Side-chain replacements in a nanobody against a response regulatory domain

The target is a response regulatory domain-containing protein from an Anaerolineales bacterium.

Target sequence: MKTPQALIVEDVSDLSIIFSKAVTAAGYEATCLADGQIAQTYLANHIPDLLVLDIHLPGLRGDMLLKQVQEDTRFSKTKIIIVTADTRRGDELREDADLVLQKPVSYLQLRDLSSRLTAVMDHLHTKPFHSECN

Starting nanobody (VHH), numbered sequentially along the chain: QVQLVETGGGLVQAGGSLRLSCAASGNDFSILPMGWFRQAPGKQRELVAAINILGIPRYADSVKGRFTISRDNTKGSVYLQMNSLKPEDTAVYYCAATIIDSGGLRRKYWGRGTQVTVSS

Structure prediction before any mutation:
């Protein structure tokens, strides 16, 4: 059974560390990128199971990256968490992602939500994973 | 092939209640984000309530405590219970959902809308 892969795109290093620790605790192997263009290049060659995307990034904007992921069938099974400080923009994007989180986002919040998304993933339905024990 | 049909709109006095329903065919709604949006004349469309793939609701501040979103996974339906209605709630209410289509592409679907009118 493969470890699920998470890509975190977040330019603030303290947040990136918190997000990485949270998804790792939820059972993902995390890759962290701080730049939207680097993330775009990474996604050309990698398909994560989970994308944690800050909408507000330097360089290529996070909403542009989101659109590219949405329009690409390679990511049809990727779960998408958008993180934003912008309430209006987050509400506009509610149906464009699986989850939308308003900053500040805590370690516990992201860990819990990322763990629950693992249960929704299609490829794990026959394992002890179905039980609620870790 | 997803079609979203809203029902339950109508005319109601201030302080009254309505329950909107949105029915969709073809997909398992237990895993799709769904939401209710509204548009009053001359205003931009705004989020009212949404329910994500984990079943966690989100409400606009203007409706918190008065509106409740829920879903029935067996019927593929989402509901909006609207209590303590105010004239400000008058709008066309739209159901929206995102699904992954047969080609693997994420697509947002909108219903045709249902009118809610709250008289003073």

All structures and binding outcomes described here are computed predictions, not measurements.

1. R58H in CDR2 and L105I in CDR3 together leave the nanobody a stronger predicted binder than the starting design. Binder Arg58 forms a salt bridge with target Asp91 but also lies against the like-charged target Arg94. His58 hydrogen-bonds to Asp91 and still meets Arg94, plausibly with less repulsion. Binder Ile105, like the leucine, rests on target Glu71 and Thr73. The gain comes despite losses elsewhere, including the hydrogen bond from binder Gln44 to target Arg88. Neither replacement can be credited alone, and both are carried forward.

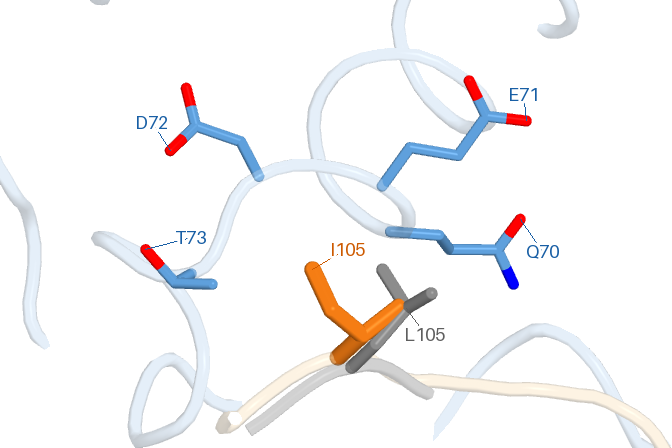
L105I beside target Gln70, Glu71, Asp72 and Thr73, with the old side chain gray, the new one orange and target residues blue. These views use one predicted model apiece and draw its polar contacts as dashes; some don't hold up in repeat predictions, and the text doesn't count them.

2. With I31L in CDR1 and A50S in CDR2, the binder is predicted to grip the target about as well as the best design so far. Binder position 31 makes no lasting contact as either residue. Binder Ala50 sits against target Arg94, whereas the more polar serine only grazes Arg94 and Glu95. Binder Ile100 also loses contact with target Ser76. These small losses appear tolerable, but the mutant is not retained.

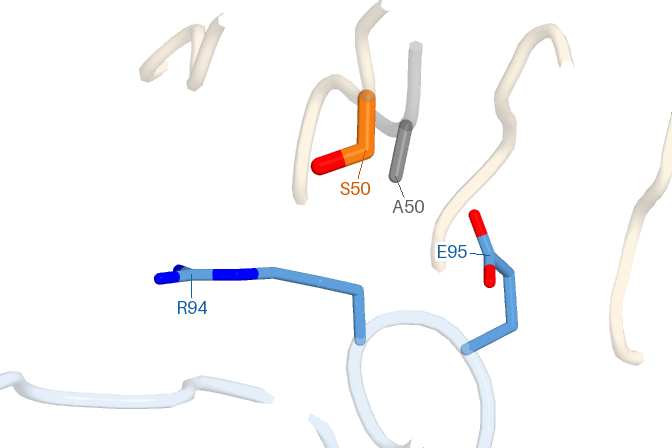
A50S near target Arg94 and Glu95.

3. Modelling M34N (CDR1), A50E and I53D (CDR2), and I105L (CDR3) suggests far poorer binding, and no reliable complex emerges. In the best design so far, binder Met34 skims target Glu95, Ala50 meets target Arg94, and Ile53 lies against target Lys79, Asp98 and Leu117. Aspartate at 53 would put a negative charge next to Asp98 and remove a hydrophobic partner for Leu117. This is a plausible cause, though it is not isolated. Leu105 merely restores the starting residue.

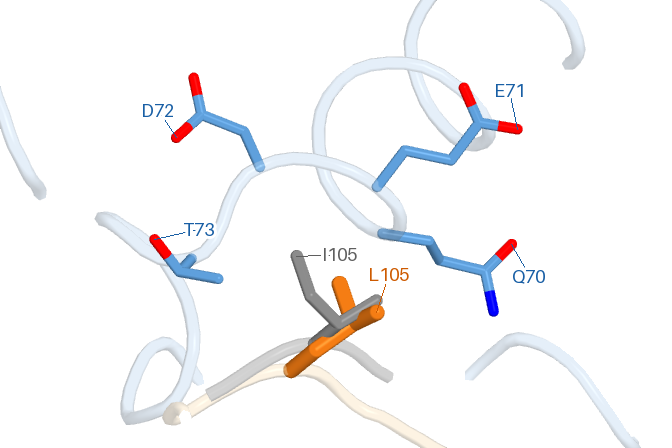
I105L beside target Gln70, Glu71, Asp72 and Thr73.

4. I99A in CDR3 leaves the nanobody a stronger predicted binder. Neither isoleucine nor alanine at this position touches the target consistently. Further along the loop, however, binder Ile105 gains contact with target Asp72, and binder Arg106 regains contact with target Ile80. The effect is therefore probably indirect, with the smaller side chain perhaps letting CDR3 settle more closely. This mutant becomes the best design so far.

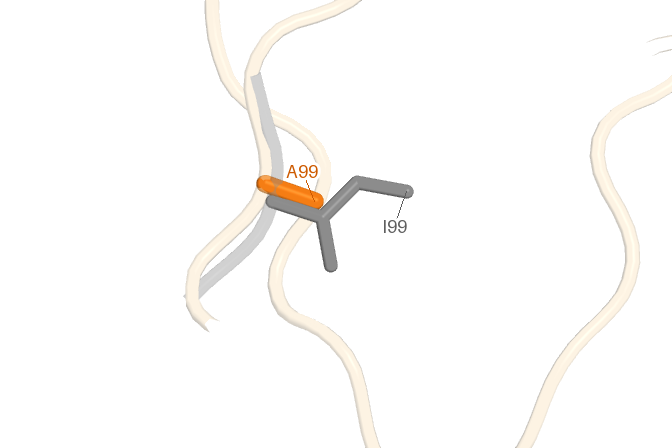
I99A, with no target residue close enough to be drawn.

5. With P33Q (CDR1), N52K and I53Y (CDR2), and G104L (CDR3), the binder is expected to grip the target far worse, and its placement becomes uncertain. Binder Pro33 normally rests on target Glu95, Asn52 on target Leu99, and Ile53 on the neighboring patch around target Leu117, while Gly104 brushes target Thr73 and Ser76. Every new side chain is larger, and Lys52 would bring a charge to a hydrophobic partner. Crowding may contribute, but no single replacement can be blamed.

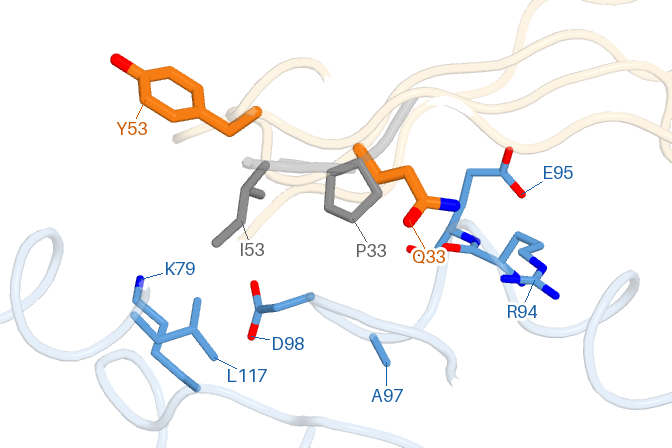
I53Y and P33Q laid onto the earlier design's pose, near target Lys79, Arg94, Glu95, Ala97, Asp98 and Leu117.

6. Modelling I56D in CDR2 with R106Y in CDR3 suggests far poorer binding, again without a dependable binding mode. Binder Ile56 has only marginal contact with target Leu113 and Arg116. Binder Arg106 is much more engaged: it lies against target Gln70 and Ile80, shares a main-chain hydrogen bond with Gln70, and bonds to the backbone of target Phe75 and Thr78. A rigid tyrosine ring is unlikely to reproduce the reach and hydrogen bonding of arginine, although Asp56 may also contribute.

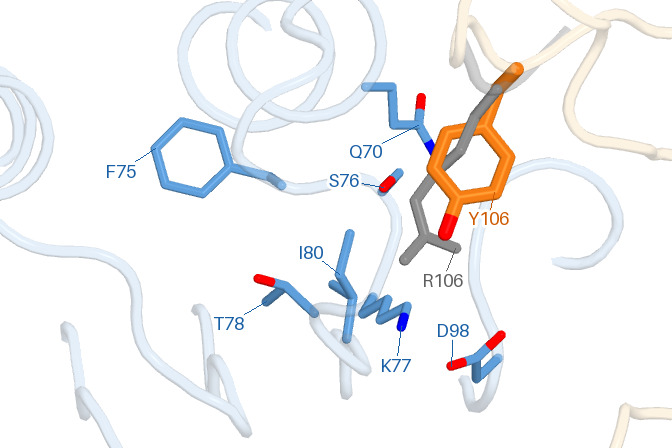
R106Y among target Gln70, Phe75, Ser76, Lys77, Thr78, Ile80 and Asp98.

7. I53L in CDR2 leaves the nanobody a weaker predicted binder than the best design so far. Binder Ile53 contacts target Lys79, Asp98 and Leu117. The leucine keeps Asp98 but trades Lys79 and Leu117 for target Val120, and binder Arg106 loses its hydrogen bond to the backbone of target Phe75. Because the isomers are similarly hydrophobic, the loss probably reflects how leucine is seated in this particular mutant.

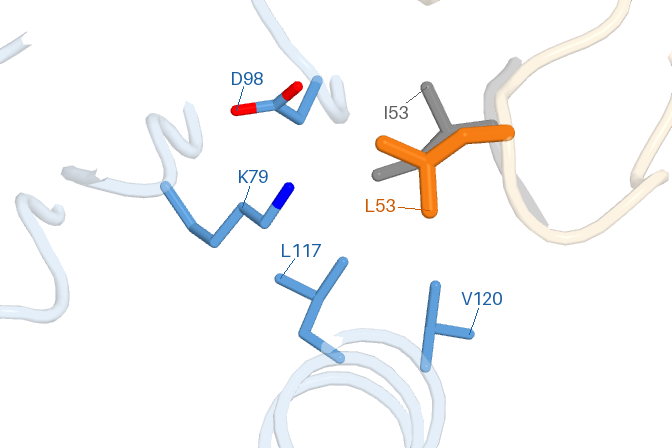
I53L near target Lys79, Asp98, Leu117 and Val120.

8. With H58N in CDR2 and I105R in CDR3, the binder is predicted to grip the target worse. Binder Asn58 stays against target Arg94 but lacks the histidine's hydrogen bond to target Asp91, perhaps because it is shorter. Binder Arg105 touches target Glu71 and bonds to its backbone, but gives up the isoleucine's contacts with target Asp72 and Thr73. Also lost are the bond from binder Arg106 to target Phe75 and the salt bridge from binder Lys108 to target Glu95. Either replacement could be responsible.

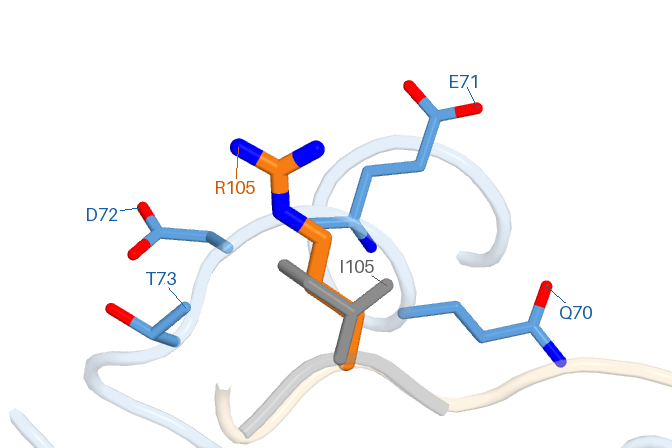
I105R beside target Gln70, Glu71, Asp72 and Thr73.

9. Modelling T98G in CDR3 suggests far poorer binding, with no trustworthy arrangement of the two proteins. Binder Thr98 hydrogen-bonds to the backbone of target Glu95. Glycine has no side chain to make this bond and allows the main chain more freedom. Either change might unsettle CDR3 in this sequence background, but the contacts cannot establish the cause.

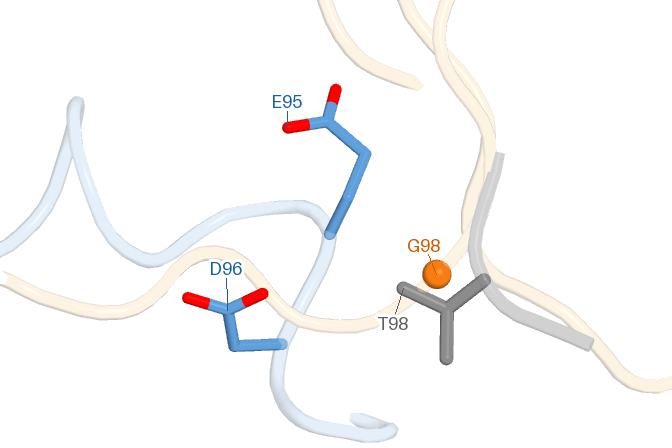
T98G laid onto the earlier design's pose, near target Glu95 and Asp96.

10. T98N and G104T, both in CDR3, leave the nanobody a weaker predicted binder. Binder Asn98 preserves the hydrogen bond to the backbone of target Glu95 and also leans on that residue. Binder Thr104, like the glycine, only skims target Thr73 and Ser76. Binder Lys108 now touches Glu95 without forming a salt bridge, which may account for some of the decline. Keeping the hydrogen bond at position 98 is not enough in this mutant.

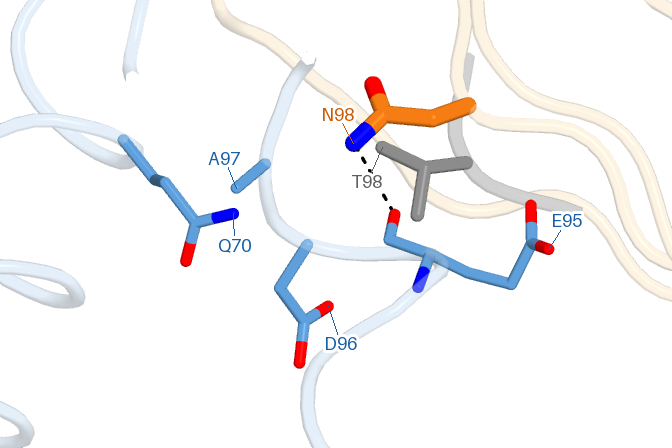
T98N near target Gln70, Glu95, Asp96 and Ala97.

11. With G103I and G104L in CDR3, the binder is expected to grip the target worse. Both binder glycines lie at the fringe of the interface, by target Thr73. Ile103 remains peripheral, while Leu104 makes fuller contact with Thr73. Binder Lys108 gains contact with target Glu95, but binder Ile105 leaves target Asp72. The glycines may permit a turn that bulkier residues strain, and this polar target loop offers little hydrophobic surface in return.

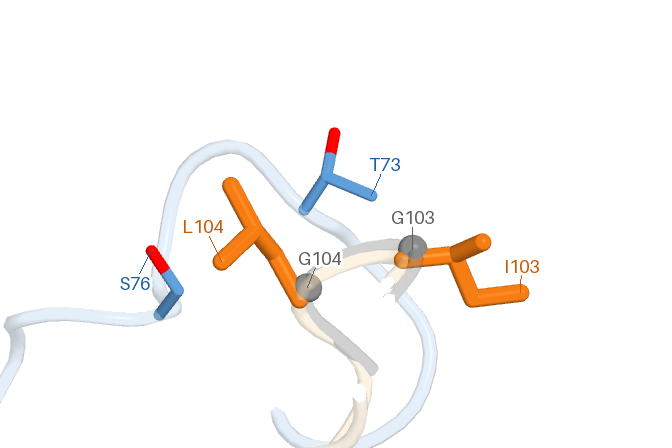
G104L and G103I near target Thr73 and Ser76.

12. Modelling I53K in CDR2 with T98R in CDR3 suggests far poorer binding. Binder Lys53 forms salt bridges with target Asp98 and Asp122 and touches target Val120, but it leaves target Leu117 and comes close to the positive target Lys79. Binder Arg98 exchanges the threonine's bond to target Glu95 for a salt bridge with target Asp96. Binder Leu54 loses its backbone hydrogen bond to target Arg116, while binder Phe29 reaches target His125. The new ion pairs apparently fail to offset the repulsion and the altered seating.

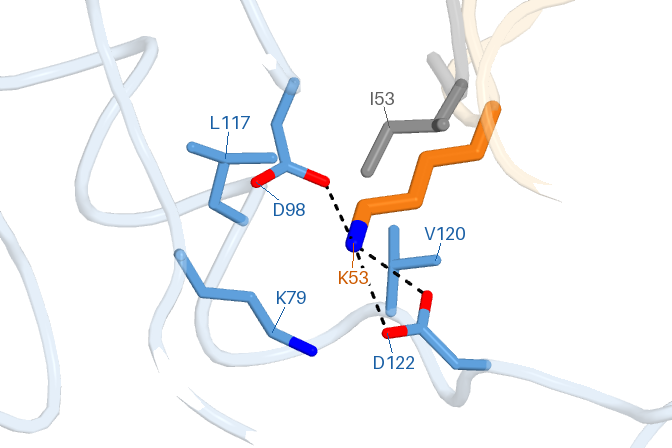
I53K among target Lys79, Asp98, Leu117, Val120 and Asp122.

13. I105H in CDR3 leaves the nanobody about as good a predicted binder as the best design so far. Binder Ile105 spans target Glu71, Asp72 and Thr73, whereas histidine keeps only Thr73. The main-chain bond between binder Arg106 and target Gln70 disappears, as does the salt bridge between binder Lys108 and target Glu95. The contacts do not explain why these losses cost so little. Isoleucine is kept.

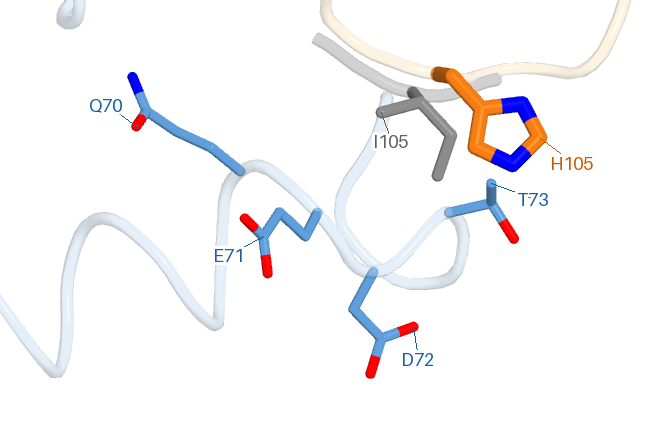
I105H beside target Gln70, Glu71, Asp72 and Thr73.

14. With I31K and L32I (CDR1), I53L (CDR2) and T98G (CDR3), the binder is predicted to grip the target far better. Binder positions 31 and 32 make no persistent contact before or after. Binder Leu53 now keeps all the isoleucine's partners, target Lys79, Asp98 and Leu117, and adds target Leu99. Binder Gly98 gives up the hydrogen bond to target Glu95, while binder Lys108 gains contact with that residue and binder Arg106 loses its bond to target Phe75. I53L and T98G were each unfavorable alone, so their effects depend on context. The CDR1 replacements may help the loops settle differently, but this is not tested separately. All four are carried forward.

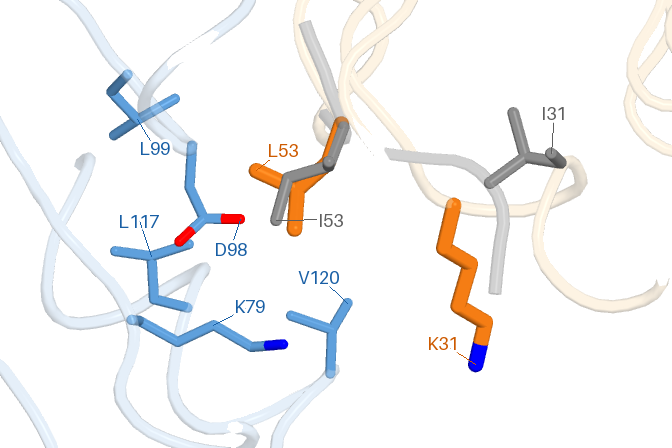
I53L and I31K, shown with target Lys79, Asp98, Leu99, Leu117 and Val120.

15. Modelling N52F (CDR2) with G104M, I105V and R106E (CDR3) suggests far poorer binding than the best design so far, and no credible complex forms. Binder Arg106 has a salt bridge to target Asp98 and a hydrogen bond to the backbone of target Thr78, neither of which suits glutamate. This charge reversal is a likely contributor. The mutant also adds bulk at binder 52, by target Leu99, and at 104, by target Thr73, and shortens 105 beside target Glu71, so the effects cannot be separated.

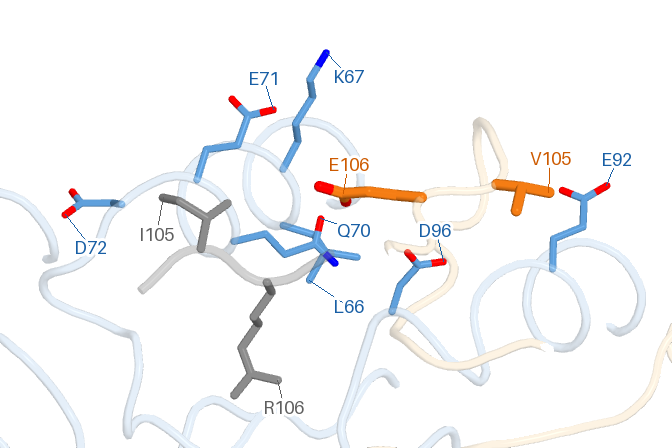
R106E and I105V laid onto the earlier design's pose, near target Leu66, Lys67, Gln70, Glu71, Asp72, Glu92 and Asp96.

16. S30A in CDR1 and P57T in CDR2 leave the nanobody a far weaker predicted binder, with no well-defined position on the target. Neither binder Ser30 nor Pro57 has a lasting target contact, so the contacts do not explain the result. Proline restricts the backbone, and its removal may loosen CDR2, though S30A could also matter.

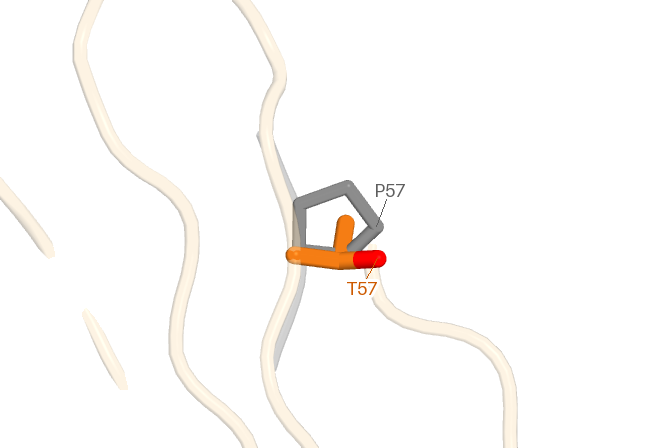
P57T laid onto the earlier design's pose, with no target residue close enough to be drawn.

The best design overall is mutant 14, which is predicted to bind far better than the starting nanobody. It carries I31K, L32I, I53L, R58H, T98G, I99A and L105I.

Final sequence: QVQLVETGGGLVQAGGSLRLSCAASGNDFSKIPMGWFRQAPGKQRELVAAINLLGIPHYADSVKGRFTISRDNTKGSVYLQMNSLKPEDTAVYYCAAGAIDSGGIRRKYWGRGTQVTVSS

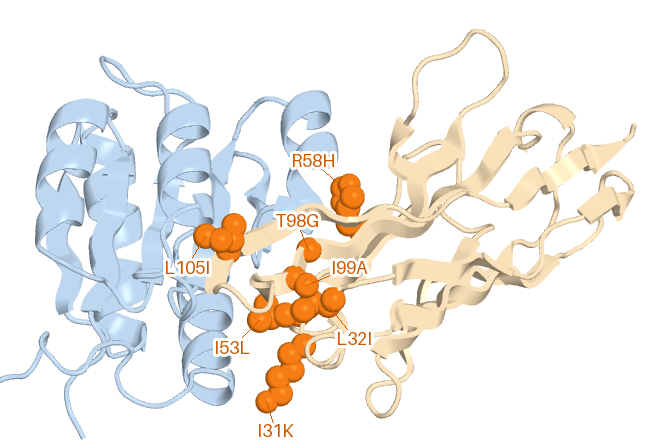
The whole final complex, with the target pale blue, the binder pale orange and side chains that differ from the start as orange spheres.

The predictions favor aliphatic side chains at binder positions 53 and 54, covering target Leu99 on a strand and Leu117 on a helix, with Asn52 alongside. Along the target helix bearing Asp91, Arg94 and Glu95, they favor histidine at binder 58 to bond with Asp91, a small residue at binder 50 against Arg94, and binder Pro33 and Phe37 against Glu95. In CDR3, the favored binder has Arg106 reaching target Gln70, Thr78 and Asp98, and Lys108 pairing with the acidic target Glu95 and Asp96. Binder position 105 accepts isoleucine or histidine near target Thr73, and alanine is preferred to isoleucine at binder 99.

The predictions disfavor mutants with a charged or aromatic residue at binder 53, larger residues in place of Gly103 and Gly104, or replacements of Asn52, Pro57 or Arg106, although each was tried only alongside other changes. Leu53 and Gly98 are favored only in combination, together with Lys31 and Ile32, so they are best kept as a set.